User: A lone phenylalanine sits near the end of my target, a cytoplasmic protein from Bacillales. What does a minibinder need to fit the helices around it?

Target: MNSYDDKVRNRVKRMEGQLRGILKMMDEGKDCKDVITQLSAVRSGVDRSIGLIVSQNLIECIQNANGDEEALNESVQEAVNLFVKSR

Starting binder: SEEAVAELERLIRELGELAEEHAVADAAKDAEALIRLTEDYKQKFVAAFRVMGRIDMSNEDRQEILFELLVQAQKLNDLKNAVIREKEEEANN

Folding the sequences together gives this model.
């Protein structure tokens, strides 16, 4: 259930590197607009990572529902709400 | 089934049309339209997801479709919230 594939892990690893690069920019006294631009890119990556995790969860909901449409509807609504809460 | 595939294709097309309408409302900073269009998108996404459960397709194909639709829903929701926040700040000044 809580197994995360390489797609999600690789996106998170990329953001880890981006954040380290941002810290280096701060240490070098780079312009704040450049730093903010890079932070915005990381935020976009976080949003996409959440979308990927939610999509994987929805696939599992289909498998676990076994054709039970009411259970599937509840799981879908929860996944959509989780996505919205992330913001 | 062929009916489910046709329904999914229609729902995806309608989701694209909602995103286009949302872009027009965003350019106009029409918060009420953005709220309605974002909710309409979410509801139609749920309908598309349910139809996908009735179609025999690989989980990879399902994930590709769901991922792209969810990313778009995120974008629409963020744009809506930004306009709402802007209007609230104007009212407080």
């Amino acid at each position: 259930m809580n197994s995360y594939d390489d797609k999600v892990r690789n996106r998170v690893k990329r953001m880890e590197g981006q954040l380290r690069g941002i810290l280096k920019m701060m240490d070098e006294g780079k312009d704040c607009k450049d730093v903010i631009t890079q932070l915005s890119a990381v935020r976009s990556g976080v949003d996409r990572s959440i979308g990927l995790i939610v999509s994987q969860n929805l696939i599992e909901c289909i498998q676990n529902a076994n054709g039970d449409e009411e259970a599937l509807n509840e799981s879908v609504q929860e996944a959509v709400n989780l996505f919205v809460k992330s913001r | 089934s062929e009916e489910a595939v046709a329904e999914l294709e229609r729902l995806i097309r309608e989701l694209g049309e909602l995103a286009e309408e949302h872009a027009v409302a965003d350019a106009a900073k029409d918060a009420e339209a953005l709220i309605r269009l974002t909710e309409d998108y979410k509801q139609k996404f749920v309908a598309a997801f349910r139809v996908m459960g009735r179609i025999d397709m690989s989980n990879e194909d399902r994930q590709e479709i769901l991922f792209e639709l969810l990313v778009q829903a995120q974008k629409l929701n963020d744009l809506k919230n930004a306009v709402i926040r802007e209007k609230e700040e104007e009212a407080n000044n």

Expert: We can compare each mutant with the incumbent, the best design so far. All structures and binding changes here are computed predictions, not experimental observations.

User: What does L70W do, in binder helix 3?

Expert: The starting binder has no reliable placement, so L70 has no assignable partners. The mutant scores about level and is equally unsettled. The start remains the incumbent.

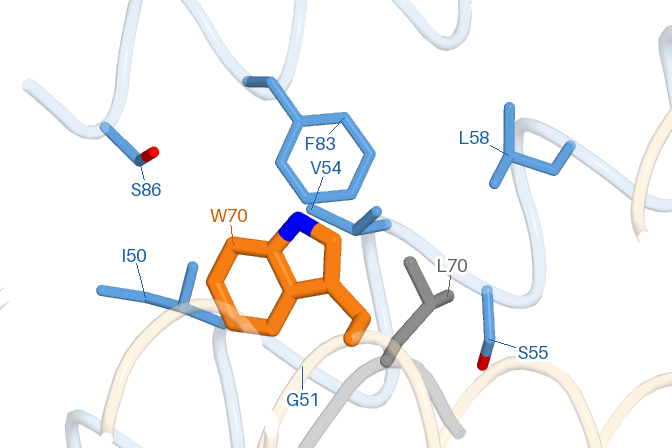
L70W near target V54 and F83, with the old side chain gray, the new orange and target residues blue. The close-ups each come from a single predicted structure, whose polar contacts are dashed; some don't hold up in repeat predictions, and the text doesn't count them.

User: And R50V in helix 2 with F67T in helix 3?

Expert: Neither old residue has defined contacts. Predicted affinity rises sharply, making this the incumbent. V50 rests against target E69 and N73, while T67 meets target R48, G51 and L52 and hydrogen-bonds to S55. Smaller side chains may let the helices approach, though neither edit can take sole credit.

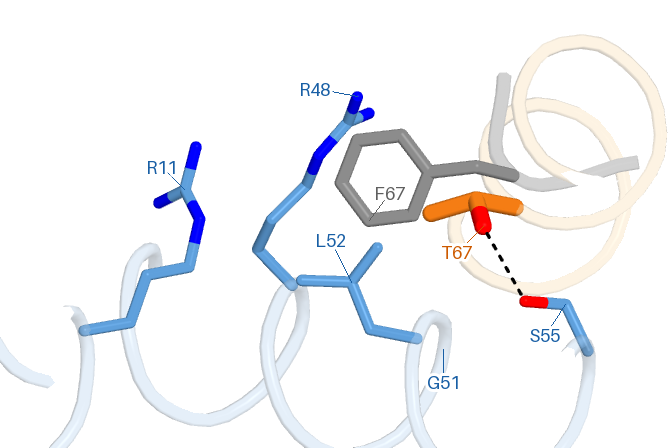
F67T beside target R48, G51, L52 and S55.

User: What about L70Y with Q74D, both in helix 3?

Expert: L70 touches target V54, S55 and F83, and Q74 also meets that phenylalanine. The mutant is a poorer predicted binder. Y70 shifts toward target I50, G51 and V84. D74 pairs with target R87 but lies near D47, where repulsion may offset the salt bridge.

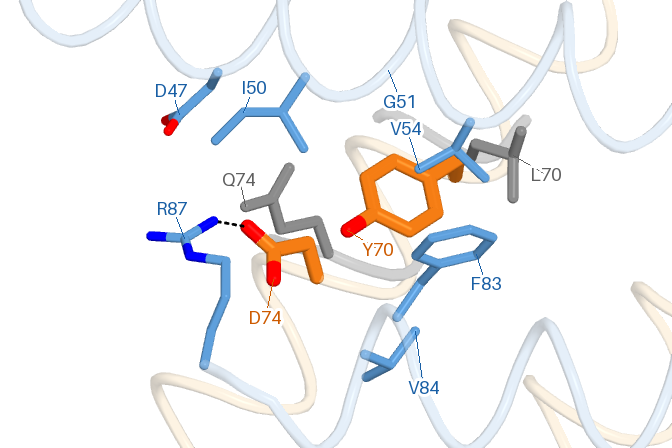
L70Y and Q74D with target D47, V54, F83 and R87.

User: N77P, further along that helix?

Expert: N77 leans on target V84. Predicted affinity falls steeply. Proline keeps no stable contact and, lacking a backbone NH, probably disrupts the helix.

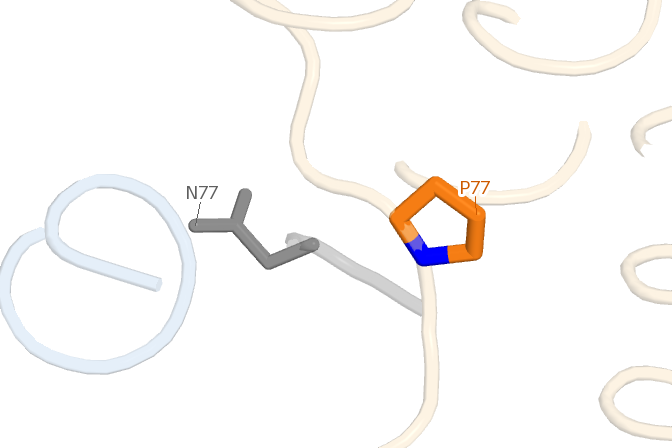
N77P, with the old binder laid onto the new pose.

User: How about F45Y in helix 2 with R62I in helix 3?

Expert: F45 contacts target L58 and V76, and R62 lies along target I59 and I62. This pair scores below the incumbent. Y45 moves to target V80 and I62 of the binder finds no lasting partner, so lost packing at either position could be responsible.

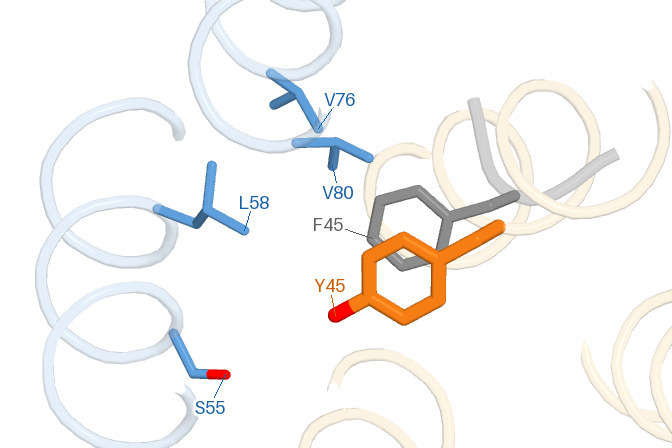
F45Y among target L58, V76 and V80.

User: What happens with A73L, in helix 3?

Expert: A73 has no consistent contact. The edit is predicted to improve binding and is carried forward. Leucine reaches target V84, plausibly covering nonpolar surface that alanine cannot. Elsewhere, binder K42, R54 and L66 gain contacts with target N81, E69 and I59, respectively.

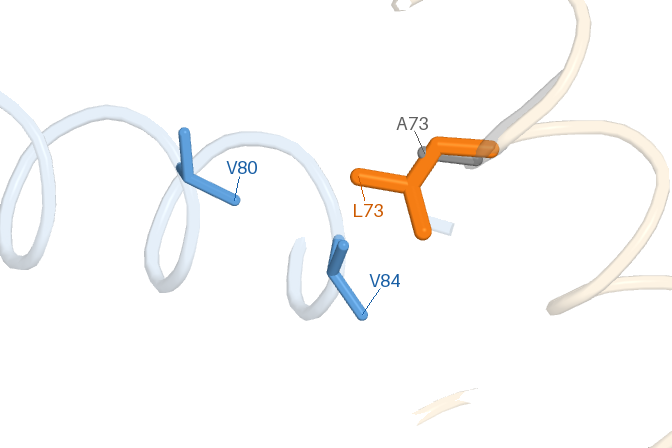
A73L near target V80 and V84.

User: And L66M with N77R, both in helix 3?

Expert: L66 touches target I59, and N77 hydrogen-bonds to the backbone of target V84. The mutant is much less likely to bind, by the model. M66 spreads to target S55 and L58. R77 keeps the hydrogen bond but approaches target R87, and binder Q74 loses its packing. Charge repulsion is one possible cause.

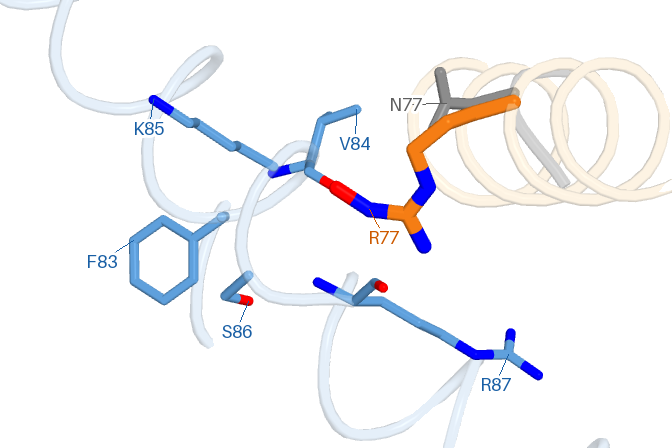
N77R beside target V84 and R87.

User: V50F together with L66K?

Expert: V50 sits against target E69 and N73, and L66 against target I59. This mutant scores far below the incumbent, and the model cannot place it reliably. Added bulk or added charge might be to blame.

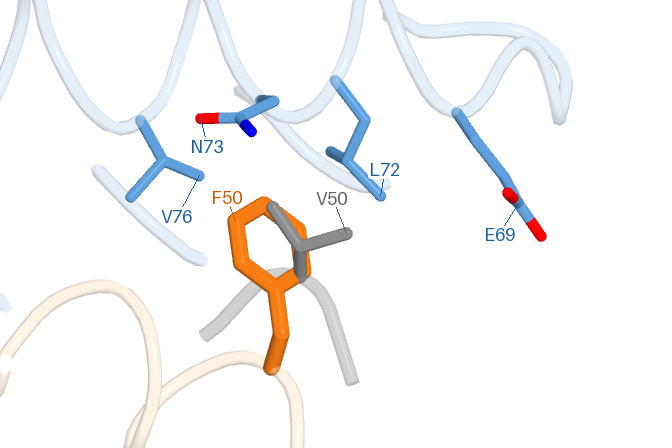
V50F with target E69, L72 and N73.

User: What does L70Y do alone?

Expert: In the incumbent, L70 contacts target V54 and F83. Predicted affinity falls. Tyrosine keeps both and adds G51, but binder V71 and Q74 lose contacts, suggesting that the ring displaces its neighbours.

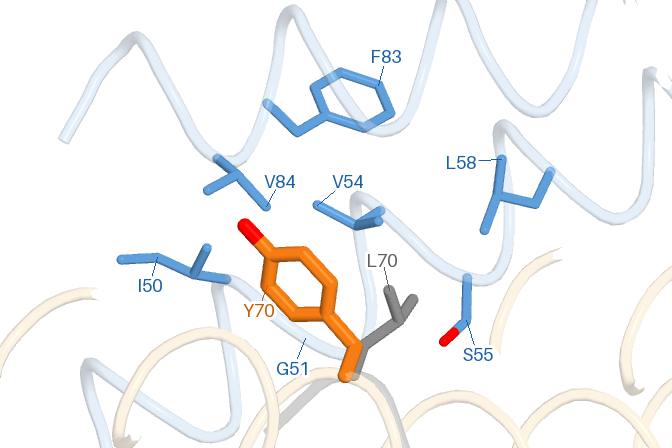
L70Y near target G51, V54 and F83.

User: How about F49L in helix 2 with Q63L in helix 3?

Expert: F49 nestles among target L58, I62, L72 and V76, while Q63 meets target L52 and I59. Predicted affinity is essentially unchanged, so the incumbent stays. Both leucines retain those partners, which suggests position 49 can do without a ring. L63 adds target S55 and Q56 without evident benefit.

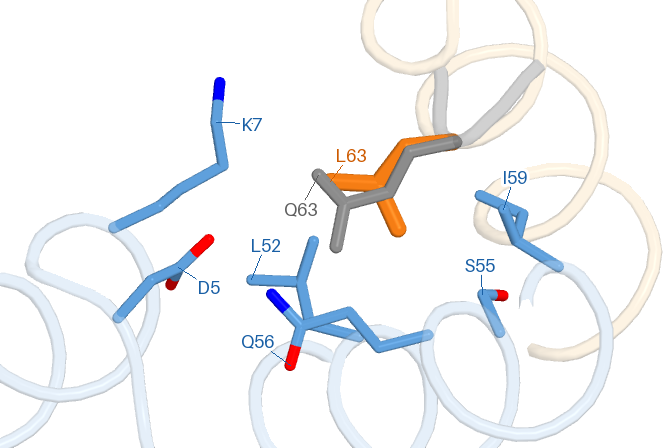
Q63L among target L52, S55, Q56 and I59.

User: E60W with Q63N, early in helix 3?

Expert: E60 forms a salt bridge with target K7, and Q63 touches target L52 and I59. The pair is predicted to impair binding. W60 has no regular partner, and N63 hydrogen-bonds to target S55 but leaves L52. The lost charge pair may outweigh the new bonding.

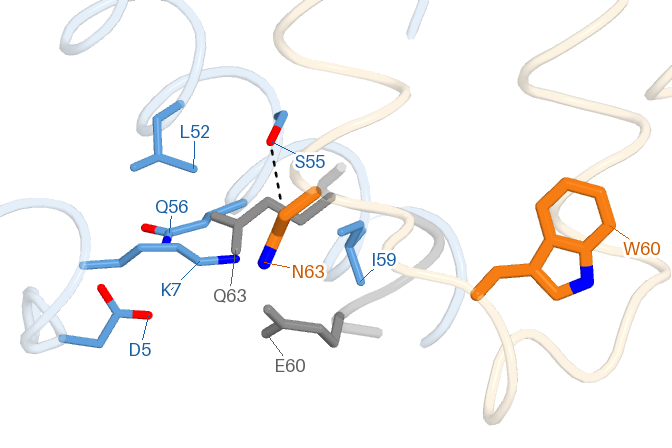
Q63N and E60W with target K7, S55 and I59.

User: And L66K by itself?

Expert: L66 rests on target I59. The mutant is a far poorer predicted binder, with no dependable pose. Burying a charge against nonpolar surface is probably costly. This edit alone could account for the V50F pair's result, leaving V50F unjudged.

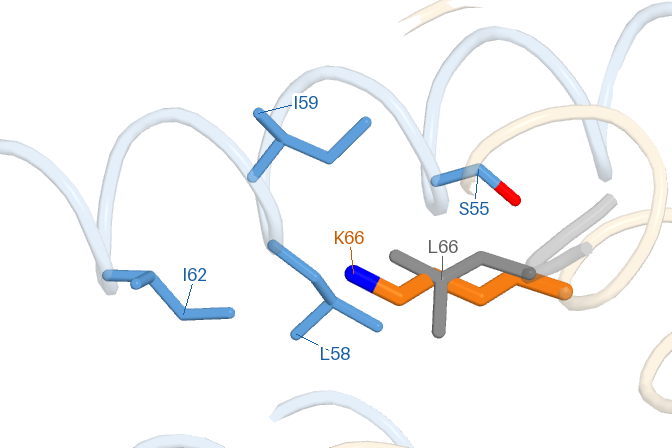
L66K near target L58, I59 and I62.

User: What about V50D with R62V?

Expert: V50 meets target E69 and N73, and R62 meets target I59 and I62. Predicted affinity falls a long way, and no trustworthy placement emerges. Aspartate may repel target E69, though its effect cannot be separated from the valine's.

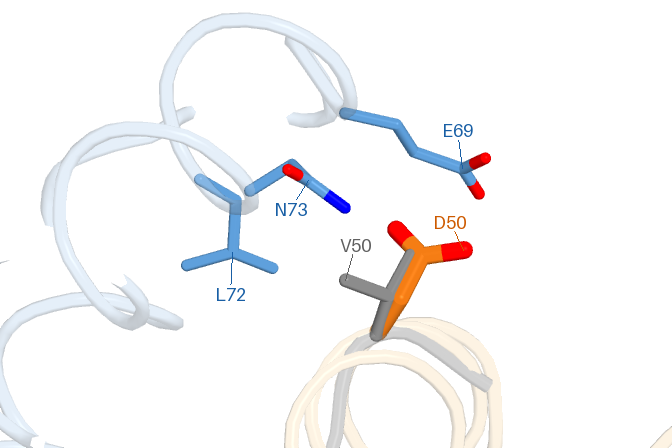
V50D laid onto the earlier design's pose, beside target E69, L72 and N73.

User: R62I on its own?

Expert: R62 spans target I59 and I62. The mutant scores below the incumbent. Isoleucine reaches only target I59, so arginine's long hydrocarbon stem seems useful for packing.

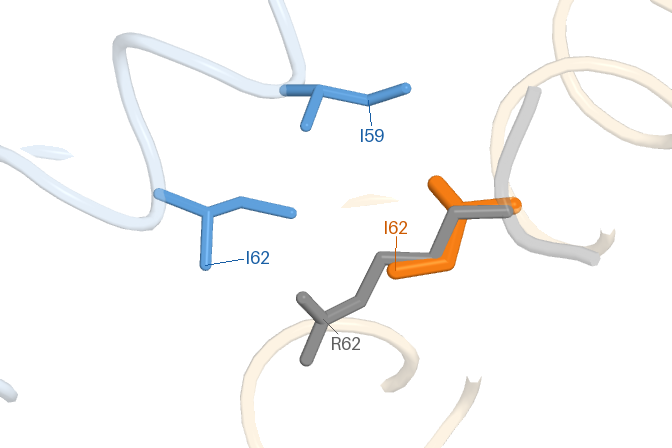
R62I with target I59 and I62.

User: How do F45D and V46R fare, in helix 2?

Expert: F45 now covers target L58 and V80, and V46 touches target V76 and Q77. Together the edits are predicted to impair binding severely. R46 adds target V80 and a hydrogen bond to Q77, but D45 holds no contact, and binder F49 slips off target I62 and L72. Lost hydrophobic packing likely dominates.

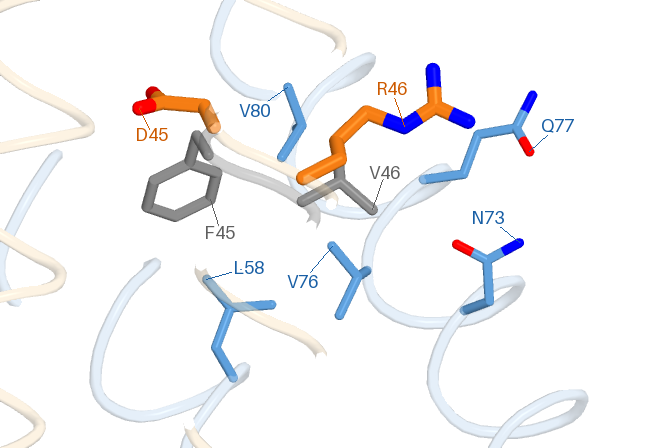
V46R and F45D near target L58, V76, Q77 and V80.

User: And L70M with Q74I?

Expert: L70 contacts target V54 and F83, and Q74 contacts target D47, F83 and R87. By the model, this mutant is less likely to bind. M70 touches target G51 and V54, and I74 only target R87. Both leave the phenylalanine, which may contribute.

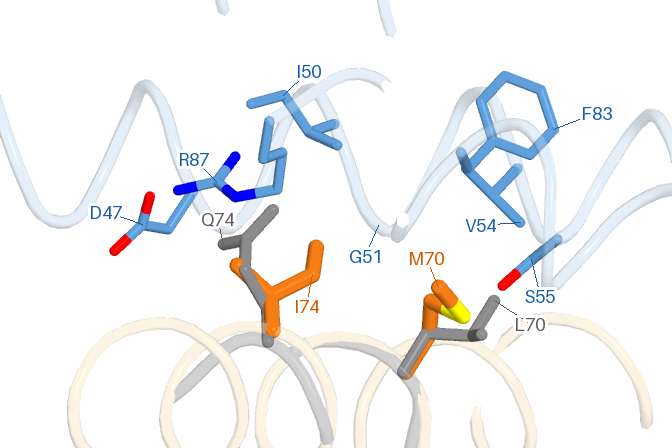
L70M and Q74I with target G51, V54, F83 and R87.

User: Q63I combined with L70Y?

Expert: Q63 lies against target L52 and I59, and L70 against target V54 and F83. The result is a poorer predicted binder. I63 trades target L52 for S55 and Q56, Y70 adds target V84, and binder Q74 again loses contacts. Tyrosine alone also scores lower, so isoleucine need not be at fault.

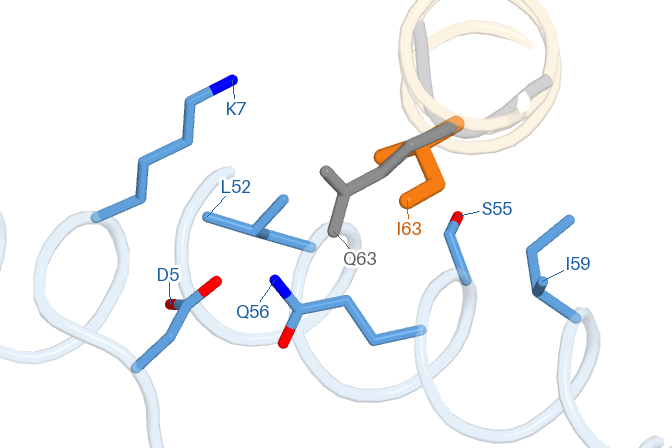
Q63I beside target L52, S55, Q56 and I59.

User: What about R54Y in helix 2 with Q63H?

Expert: R54 makes a salt bridge with target E69, and Q63 meets target L52 and I59. The mutant scores far below the incumbent. Y54 hydrogen-bonds to target E69, and H63 to the backbone of target L52. These bonds may be poor substitutes for the charge pair, though neither edit is isolated.

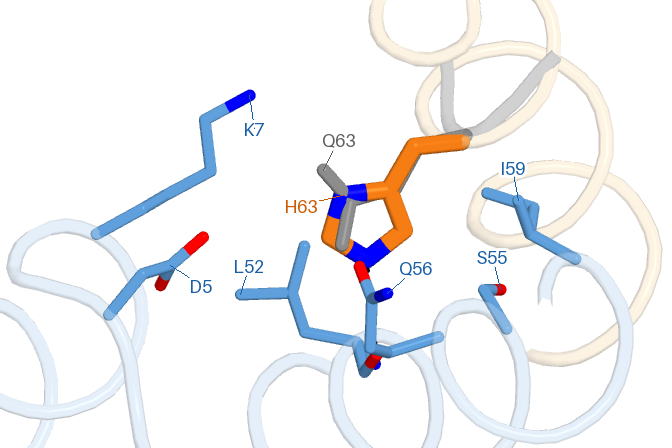
Q63H near target L52, S55 and I59.

User: And F49V with Q74H?

Expert: F49 touches target L58, I62, L72 and V76, and Q74 touches target D47, F83 and R87. This is a better predicted binder and becomes the incumbent. V49 keeps target I62 and V76, while H74 only grazes target D47, F83 and S86. Binder V50 and M52 gain target L72 and I62, respectively, but other contacts vanish, so the contacts do not readily explain the gain.

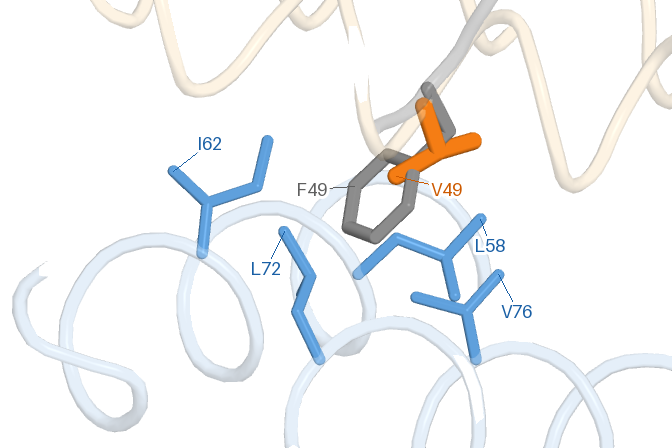
F49V among target L58, I62, L72 and V76.

User: Which design leads overall, and what does this target want?

Expert: The leader carries F49V, R50V, F67T, A73L and Q74H. It scores far above the start, with a confidently predicted interface.

Final binder: SEEAVAELERLIRELGELAEEHAVADAAKDAEALIRLTEDYKQKFVAAVVVMGRIDMSNEDRQEILTELLVQLHKLNDLKNAVIREKEEEANN

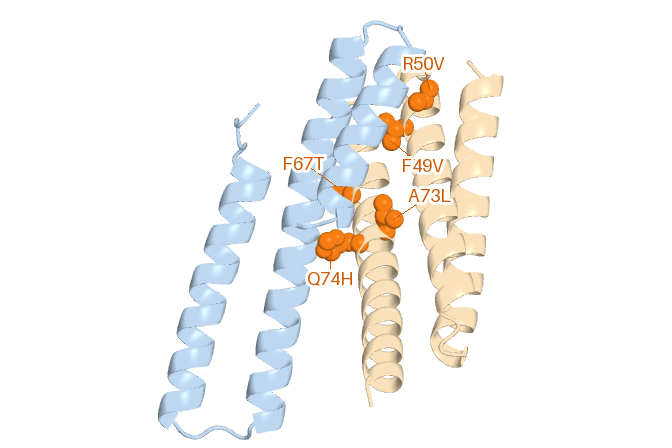
The final complex, with the target pale blue, the binder pale orange and side chains that differ from the start as orange spheres.

The predictions favor two binder helices covering the target's nonpolar strip around L58, I59, I62, V76 and V80. Helix 2 supplies phenylalanine at 45 and compact valines at 46, 49 and 50. Helix 3 supplies leucines at 66, 70 and 73, a long arginine at 62, and a small threonine at 67 that bonds to target S55. At the edges, they favor keeping R54 paired with target E69 and N77 bonded to the backbone of target V84.

They disfavor lysine at binder position 66, proline at 77, tyrosine at 70 and isoleucine at 62. Judging only from paired edits, it also seems best to avoid aspartate at 45 and like charges beside target D47, E69 or R87.